Designing a minibinder against the N-terminal domain of a GspE-type protein

The target was a bacterial type II secretion system protein GspE N-terminal domain-containing protein.

Target sequence: MDEFAFAFDGSSGTRDGQIARARKHGLDFVDLDSIRPLLAESIERWRLGETFLAEWPIVPIKLEGDVLHVGVADPLEDEAKRYLTFYFEVGKVVDVLVVEDALRNHLAERAKVA

Starting binder sequence: MKELVKKIRKEVKYVESISYDEIGSIVVKVKDKKYTKKVKKKVEKVIRKYMPNYSYYSGMRSKPDENGRQAHYVNVMLKPKPQ

A model of the two together, with the target as the first chain:
């Protein structure tokens, strides 16, 4: 089964693939299509520049205390988290995996409103 | 930001291109990996010189560019200092 999956290197990230990656990296998975009200709030709450999003394709999902949860297609490196804590003025950033196409669609929607 | 980017372009060698937005992100593409640390230091000096009322965070990244070739960057985020 897993060997057959490797024959499709062009995978853009699927729900099942991201769930498996999240488990491997000790991260949560979030279905962006299931949290549309939070995404609408995110657009209004956090302004993100186009150069920023081109470098850091992320969606801020929610802030719990001083911890910001961000949706990403790939786990964030520690350096990326330091950038994000600086930018958002939070104590900690926790990445959660999302499906790449869902993230891309959200960022396109975000660009329309910006 | 436009004026700061002009200063970086003028005073920092080995810069291939610069992308920026008006919110505070600057991404400097470096001509060659071996200059990335030097470019970062020079960019930081330019920021300190011309934007003393701004805080910044900077770092280095390598990733494929639009053509799939490995490219090297200095990434900067600026924001105004608290009053």
């Amino acid at each position: 089964m897993d060997e057959f999956a490797f024959a499709f290197d062009g995978s853009s990230g699927t729900r099942d693939g991201q769930i498996a990656r999240a488990r491997k990296h000790g991260l949560d998975f979030v279905d962006l299509d299931s949290i549309r009200p939070l995404l609408a709030e995110s657009i209004e709450r956090w302004r993100l520049g186009e150069t920023f999003l081109a470098e850091w394709p992320i969606v801020p999902i929610k802030l719990e205390g001083d911890v910001l949860h961000v949706g990403v297609a790939d786990p964030l490196e520690d350096e990326a988290k330091r950038y994000l804590t600086f930018y958002f003025e939070v104590g900690k950033v926790v990445d959660v995996l999302v499906v790449e196409d869902a993230l891309r669609n959200h960022l396109a929607e975000r660009a329309k409103v910006a | 930001m436009k004026e700061l980017v002009k200063k970086i372009r003028k005073e920092v060698k080995y810069v291939e291109s610069i992308s920026y937005d008006e919110i505070g992100s600057i991404v400097v593409k470096v001509k060659d990996k071996k200059y990335t640390k030097k470019v970062k230091k020079k960019v930081e000096k330019v920021i300190r010189k011309y934007m003393p009322n701004y805080s910044y965070y900077s770092g280095m990244r390598s990733k494929p560019d639009e053509n799939g070739r490995q490219a090297h960057y200095v990434n900067v985020m600026l924001k105004p200092k608290p009053q």

All structures and binding effects described here were computed, and none was measured.

1. Consider Gly59Met, on the binder's third strand. Relative to the starting design, predicted affinity was greatly raised. The glycine had offered only a backbone hydrogen bond to the target's Tyr83, whereas methionine lay against target residues Trp56, Glu79, Ala80 and Tyr83. Its flexible, nonpolar side chain presumably filled a largely hydrophobic space that glycine had left empty. The binder's Val76 took up a backbone hydrogen bond to Tyr83, and its Lys79 gained a bond to the backbone of the target's Tyr87. This variant became the running best.

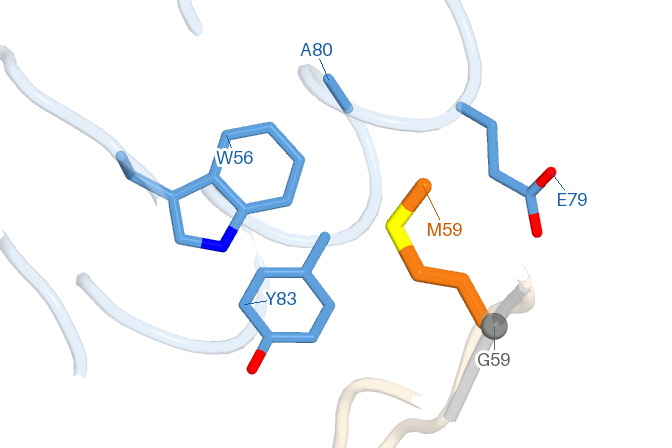
Gly59Met beside the target's Trp56, Glu79, Ala80 and Tyr83, with the old side chain in gray, the new one in orange and target residues in blue. Throughout, dashed lines are the polar contacts of just the one model drawn; the text counts only contacts that most of the models share.

2. Asp21Tyr, on the first strand, left the design a much weaker binder in the prediction. Aspartate had rested against the target's Gly49 and Thr51 and hydrogen-bonded to the backbone of Thr51 and Phe52. Tyrosine kept only a contact with Thr51. The binder's Tyr20 also lost its backbone bond to Thr51, and its Ile23 came away from the target's Arg47 and Leu48. A short carboxylate is well suited to accepting bonds from backbone amides at the start of a helix, and a bulky ring probably could not stand in for it. Asp21 stayed.

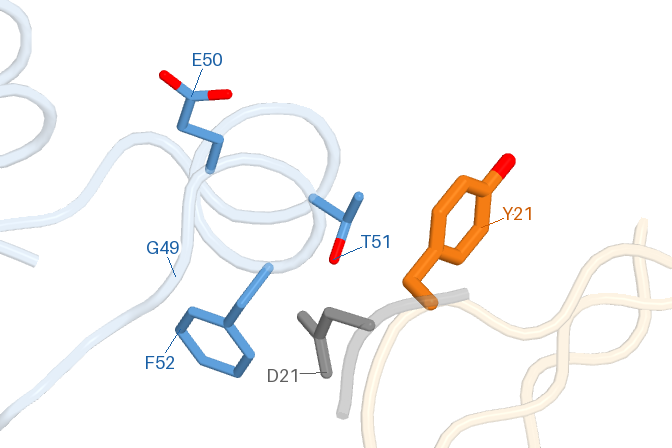
Asp21Tyr with the target's Gly49, Glu50, Thr51 and Phe52.

3. Relative to the running best, Val27Met, Tyr57Leu and Ser58Thr together were predicted to bind far worse. On the second strand, methionine only grazed the target's Thr51 and Glu55, where valine had sat firmly. On the third, leucine kept the tyrosine's contacts with the target's Tyr83 and Phe86 but not with Arg82, and Thr58 lost the serine's faint touch on the target's Glu79. The binder's Met59, Arg61 and Asn75 each gave up an interaction as well. The damage could not be assigned to one change, and none was kept.

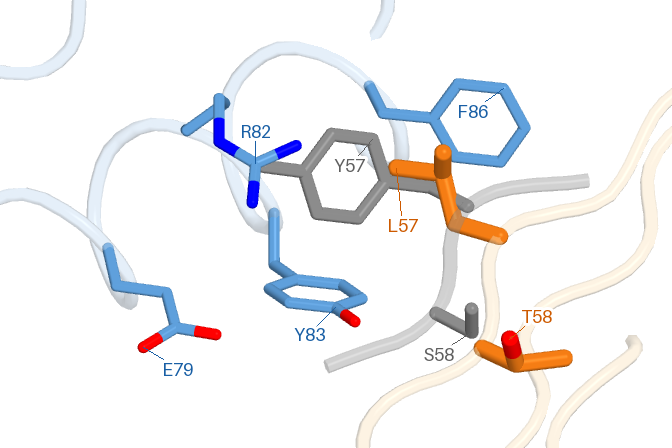
Tyr57Leu and Ser58Thr with the target's Glu79, Arg82, Tyr83 and Phe86.

4. With Ser25Phe, on the second strand, modelled binding dropped sharply. Serine had touched just the target's Phe52, while the ring also reached Thr51, Glu55, Trp56 and Tyr83. But the binder's Asp21 lost its bond to the backbone of the target's Thr51, and both Asp21 and the binder's Ile23 lost contact with the target's Gly49. I would infer that the ring was too large and levered this edge of the binder away, at a cost its new contacts could not repay. The serine was retained.

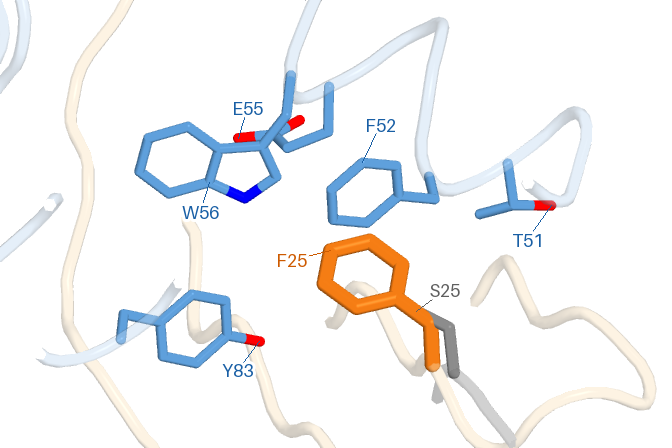
Ser25Phe with the target's Thr51, Phe52, Glu55, Trp56 and Tyr83.

5. Consider Tyr57Met with Arg61Glu, both on the third strand. Computed affinity fell far below that of the running best. Like leucine before it, Met57 met the target's Tyr83 and Phe86 but missed Arg82. Arg61 had lain against the target's Glu55 and Trp56, forming both a salt bridge with Glu55 and a hydrogen bond to its backbone. Glutamate lost all of this and put a negative charge beside Glu55. Repulsion was a plausible cause, though the two changes were not separated. Both were discarded.

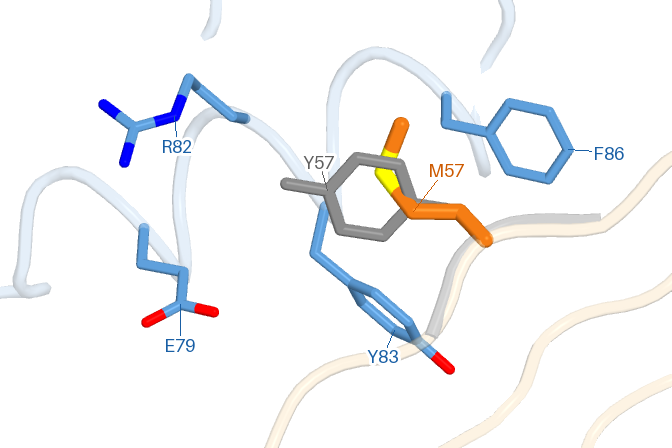
Tyr57Met with the target's Glu79, Arg82, Tyr83 and Phe86.

6. Tyr20His, Ile23Gln and Tyr57Asp together made the design a stronger predicted binder. His20 preserved the backbone bond to the target's Thr51. In the loop after the first strand, Gln23 kept the isoleucine's contact with the target's Gly49 but let go of Arg47 and Leu48. Asp57 formed a salt bridge with the target's Arg82 while still touching Tyr83 and Phe86. The binder's Ser58 gained a backbone bond to Arg82, its Lys63 settled against the target's Glu55, and its Asn75 bonded to the target's Trp56. Charge pairing with Arg82 was an attractive explanation, although no variant isolated it. All three changes entered the running best.

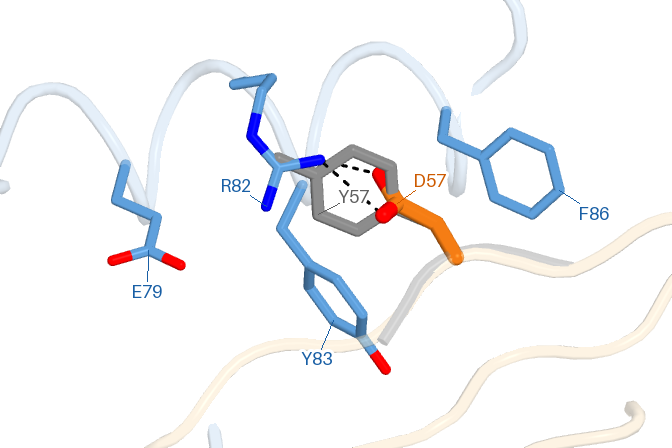
Tyr57Asp with the target's Glu79, Arg82, Tyr83 and Phe86.

7. Relative to the running best, Ser58Asp, Arg61Gln and Lys63Met, all on the third strand, were expected to bind much worse. Asp58 kept the backbone bond to the target's Arg82. Gln61 still bonded to the backbone of the target's Glu55 and Met63 still touched that residue, but neither could form the salt bridge its predecessor had made. Gln61 also left the target's Trp56, and new contacts along the strand with the target's Asp2, Glu3, Phe4 and Phe6 did not compensate. Removing positive charge near Glu55 while adding an acid may have been the problem. The set was dropped.

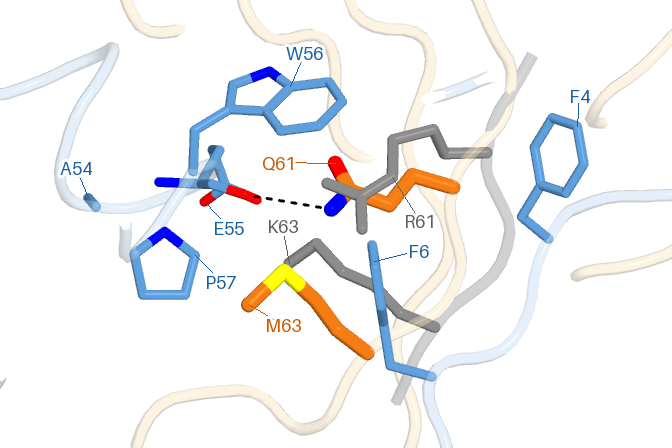
Arg61Gln and Lys63Met with the target's Phe4, Phe6, Ala54, Glu55, Trp56 and Pro57.

8. With Lys2Glu and Val27Ala, modelled binding rose. Position 2, in the binder's first helix, made no steady contact with the target as either residue. Alanine kept the valine's contact with the target's Glu55 and gave up Thr51, which the binder's Ser25 now touched. A smaller side chain may have let the second strand sit closer, but an indirect effect of Glu2 could not be excluded. Notably, the gain came even though the binder's Arg61 lost its salt bridge to Glu55 and its Ser58 lost the bond to the target's Arg82. Both changes were carried forward.

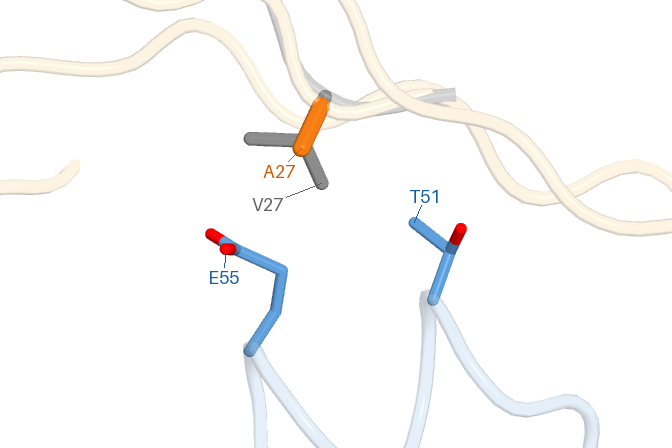
Val27Ala with the target's Thr51 and Glu55.

9. Consider Gln23Leu, Ser25Phe and Met59Glu together. Predicted affinity was greatly lowered relative to the running best. Leu23 exchanged a hydrogen bond to the backbone of the target's Arg47 for nonpolar contact with Arg47 and Leu48. Phe25 again spread across the target's Glu55, Trp56 and Tyr83, and the binder's Asp21 again lost a bond, this time to the backbone of the target's Glu50. Glu59 lost the methionine's contact with the target's Ala80 and brought a like charge close to its Glu79. Phe25 had already been costly alone, so any further penalty from Glu59 was only a chemical inference. Nothing was kept.

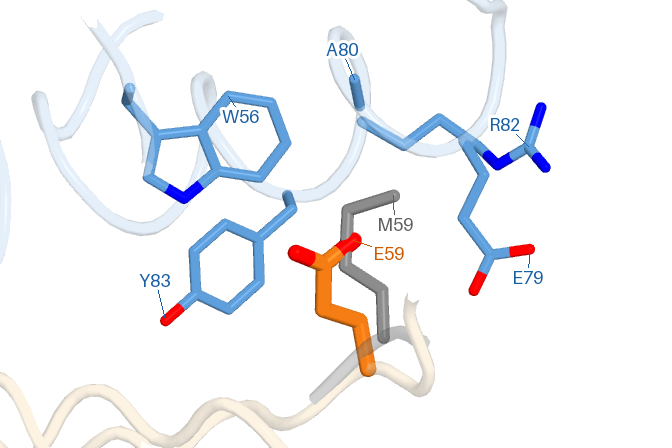
Met59Glu with the target's Trp56, Glu79, Ala80, Arg82 and Tyr83.

10. Ser19Thr, Tyr73Gln and Lys79Tyr left the design a far weaker binder by prediction. The complex could not be modelled reliably, so the new side chains' contacts were unknown. The binder's Ser19 and Tyr73 had only brushed the target's Thr51 and Glu55, respectively. Its Lys79, on the fourth strand, had done much more, lying along the target's Phe86, Tyr87 and Glu89, bonding to the backbone of the first two and forming a salt bridge with the last. That made the lysine's removal the leading suspect, without proving it. The running best stood.

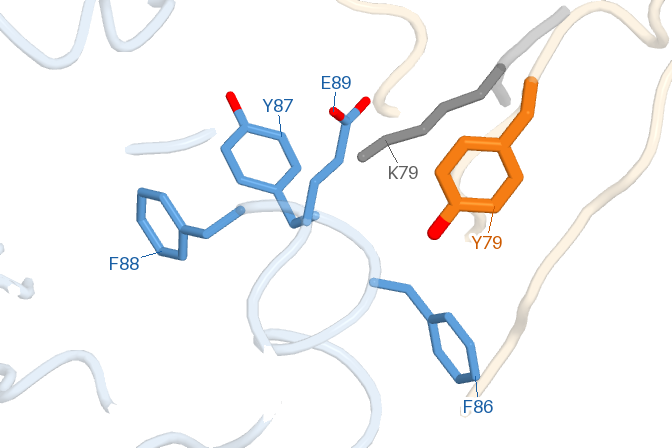
Lys79Tyr with the target's Phe86, Tyr87, Phe88 and Glu89.

11. Relative to the running best, Arg61Tyr, Asn75Ala and Lys79Ile were predicted to bind worse. Tyr61 touched and hydrogen-bonded to the target's Glu55 but lost the arginine's contact with Trp56. On the fourth strand, Ala75 stayed against the target's Tyr83 but could not replace the asparagine's bond to Glu55. Ile79 still touched the target's Phe86 and Glu89, but without the lysine's hydrogen bonds or salt bridge. Nonpolar contact seemed a poor substitute for these polar interactions, though each change's share was unresolved. None was adopted.

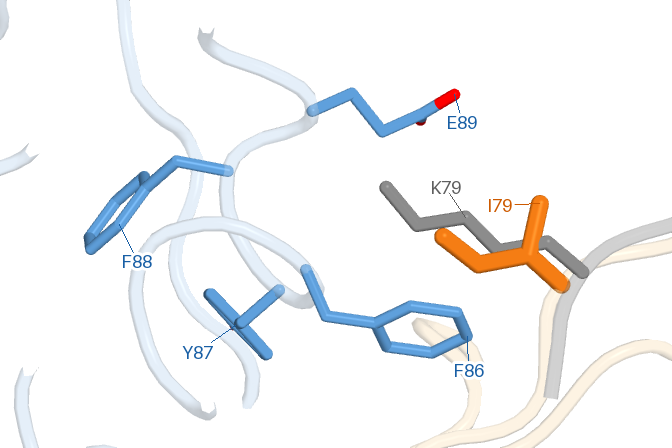
Lys79Ile with the target's Phe86, Tyr87, Phe88 and Glu89.

12. With His20Asn, on the first strand, modelled binding held about steady. Asparagine made the same backbone hydrogen bond to the target's Thr51 that histidine and tyrosine had made. The position evidently worked through its main chain, which would explain the indifference to this swap. His20 remained.

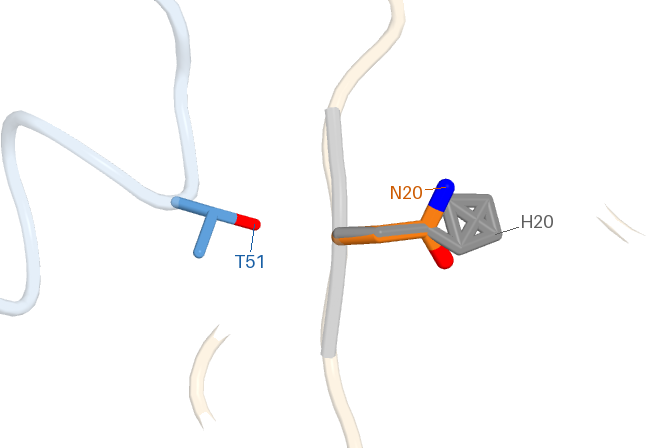
His20Asn with the target's Thr51.

13. Consider Ala27His, on the second strand. Computed affinity was lowered by a wide margin against the running best. Histidine added the target's Thr51 to the alanine's contact with Glu55. The binder's Arg61 even regained its salt bridge to Glu55, and its Ser58 the bond to the target's Arg82, while its Asn75 lost contact with the target's Tyr83. These contacts did not readily explain so large a fall, though crowding by the ring was possible. Ala27 stayed.

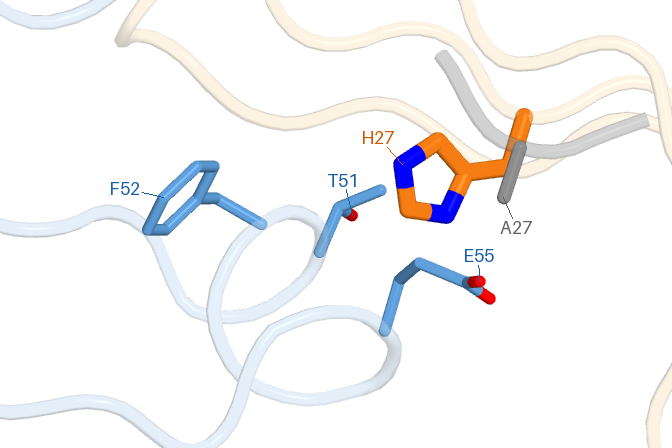
Ala27His with the target's Thr51, Phe52 and Glu55.

14. Met77His, on the fourth strand, left the design a stronger binder in the prediction. Histidine kept the backbone bond to the target's Tyr83 and the contacts with Phe86 and Tyr87, but no longer nestled against Tyr83. The binder's Ser58 recovered its backbone bond to the target's Arg82, while its Lys79 let go of Tyr87. A flat, partly polar ring may have suited this aromatic patch, but the contacts alone did not account for the gain. This variant became the running best.

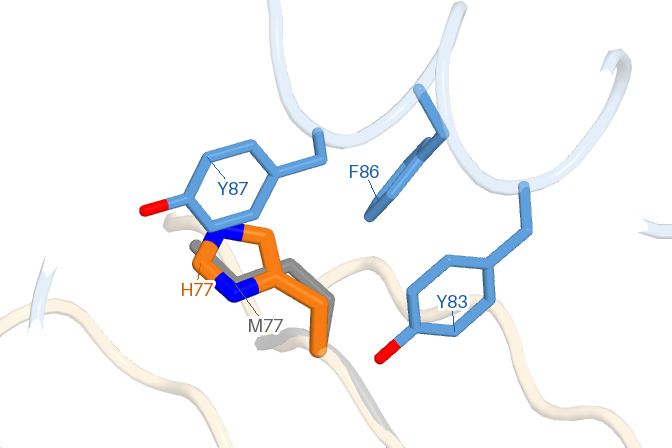
Met77His with the target's Tyr83, Phe86 and Tyr87.

15. Relative to the running best, Ala27Met was expected to bind far worse. Methionine, like alanine, touched just the target's Glu55, and the binder's His77 gained contact with the target's Tyr83, so no lost interaction explained the result. Taken with the histidine variant and the earlier one containing Met27, it suggested that the second strand had little room here. The alanine was retained.

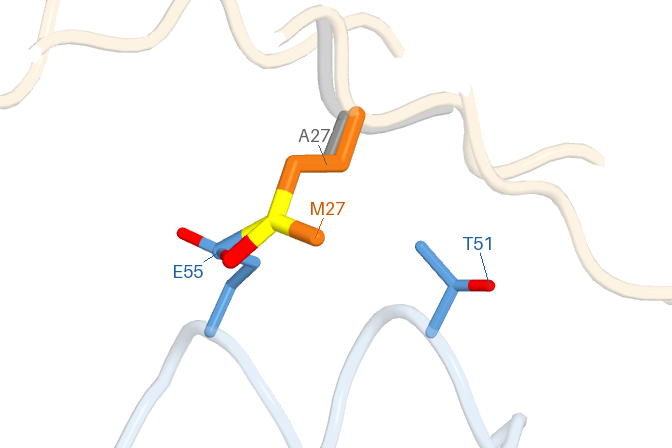
Ala27Met with the target's Thr51 and Glu55.

16. With Tyr56Glu and His77Asn, modelled binding dropped. The binder's position 56, on the third strand, only skimmed the target's Phe86 as either residue. Asn77 touched the target's Tyr83, Phe86 and Tyr87 but lacked the backbone bond to Tyr83 seen with histidine and methionine. The binder's Gln23 lost its bond to the target's Arg47, and its Lys79 moved its hydrogen bond from the backbone of Phe86 to that of Tyr87. Asparagine may have seated the fourth strand less well, though Glu56 could also have contributed. Neither change was kept.

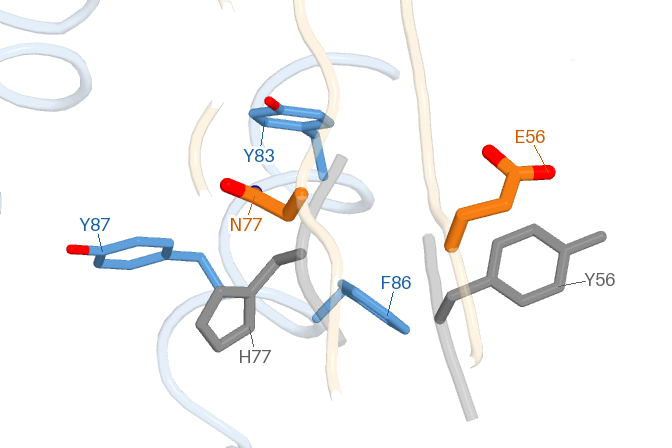
His77Asn and Tyr56Glu with the target's Tyr83, Phe86 and Tyr87.

The best design overall was variant 14, which carried Lys2Glu, Tyr20His, Ile23Gln, Val27Ala, Tyr57Asp, Gly59Met and Met77His. It was predicted to bind far better than the starting design, with a confidently modelled interface.

Final binder sequence: MEELVKKIRKEVKYVESISHDEQGSIAVKVKDKKYTKKVKKKVEKVIRKYMPNYSYDSMMRSKPDENGRQAHYVNVHLKPKPQ

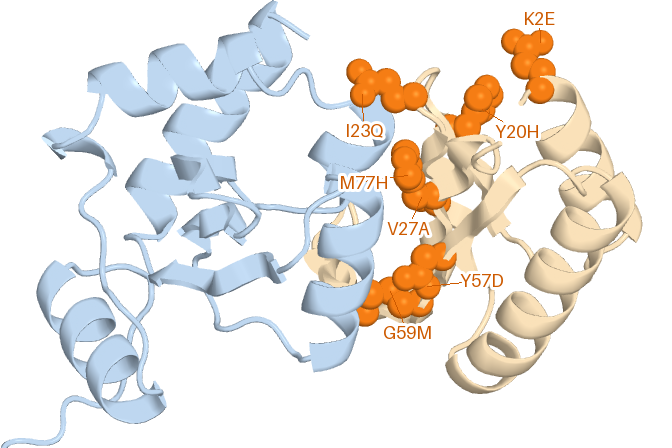
The whole final complex, with the target in pale blue, the binder in pale orange and the side chains that differ from the start as orange spheres.

The predictions favored a binder with a nonpolar center and well-placed polar groups around it. The clearest single gain was methionine at binder position 59, against the target's Trp56, Ala80 and Tyr83. Histidine was preferred at binder position 77, beside the target's Phe86 and Tyr87. At the other edge, the binder's Asp21 was favored for bonding to the target backbone from Glu50 to Phe52, while its neighbor at position 20 contributed through the main chain and tolerated substitution. Binder positions 25 and 27 did best when small, as serine and alanine.

On weaker evidence, since these positions changed only in groups, the predictions also favored complementary polar residues: the binder's Asp57 opposite the target's Arg82, its Arg61, Lys63 and Asn75 around the target's Glu55, and its Lys79 at the target's Glu89 and nearby backbone. They argued against bulk at binder positions 21, 25 and 27, even where it added contacts, and more tentatively against placing acids next to the target's Glu55 or Glu79.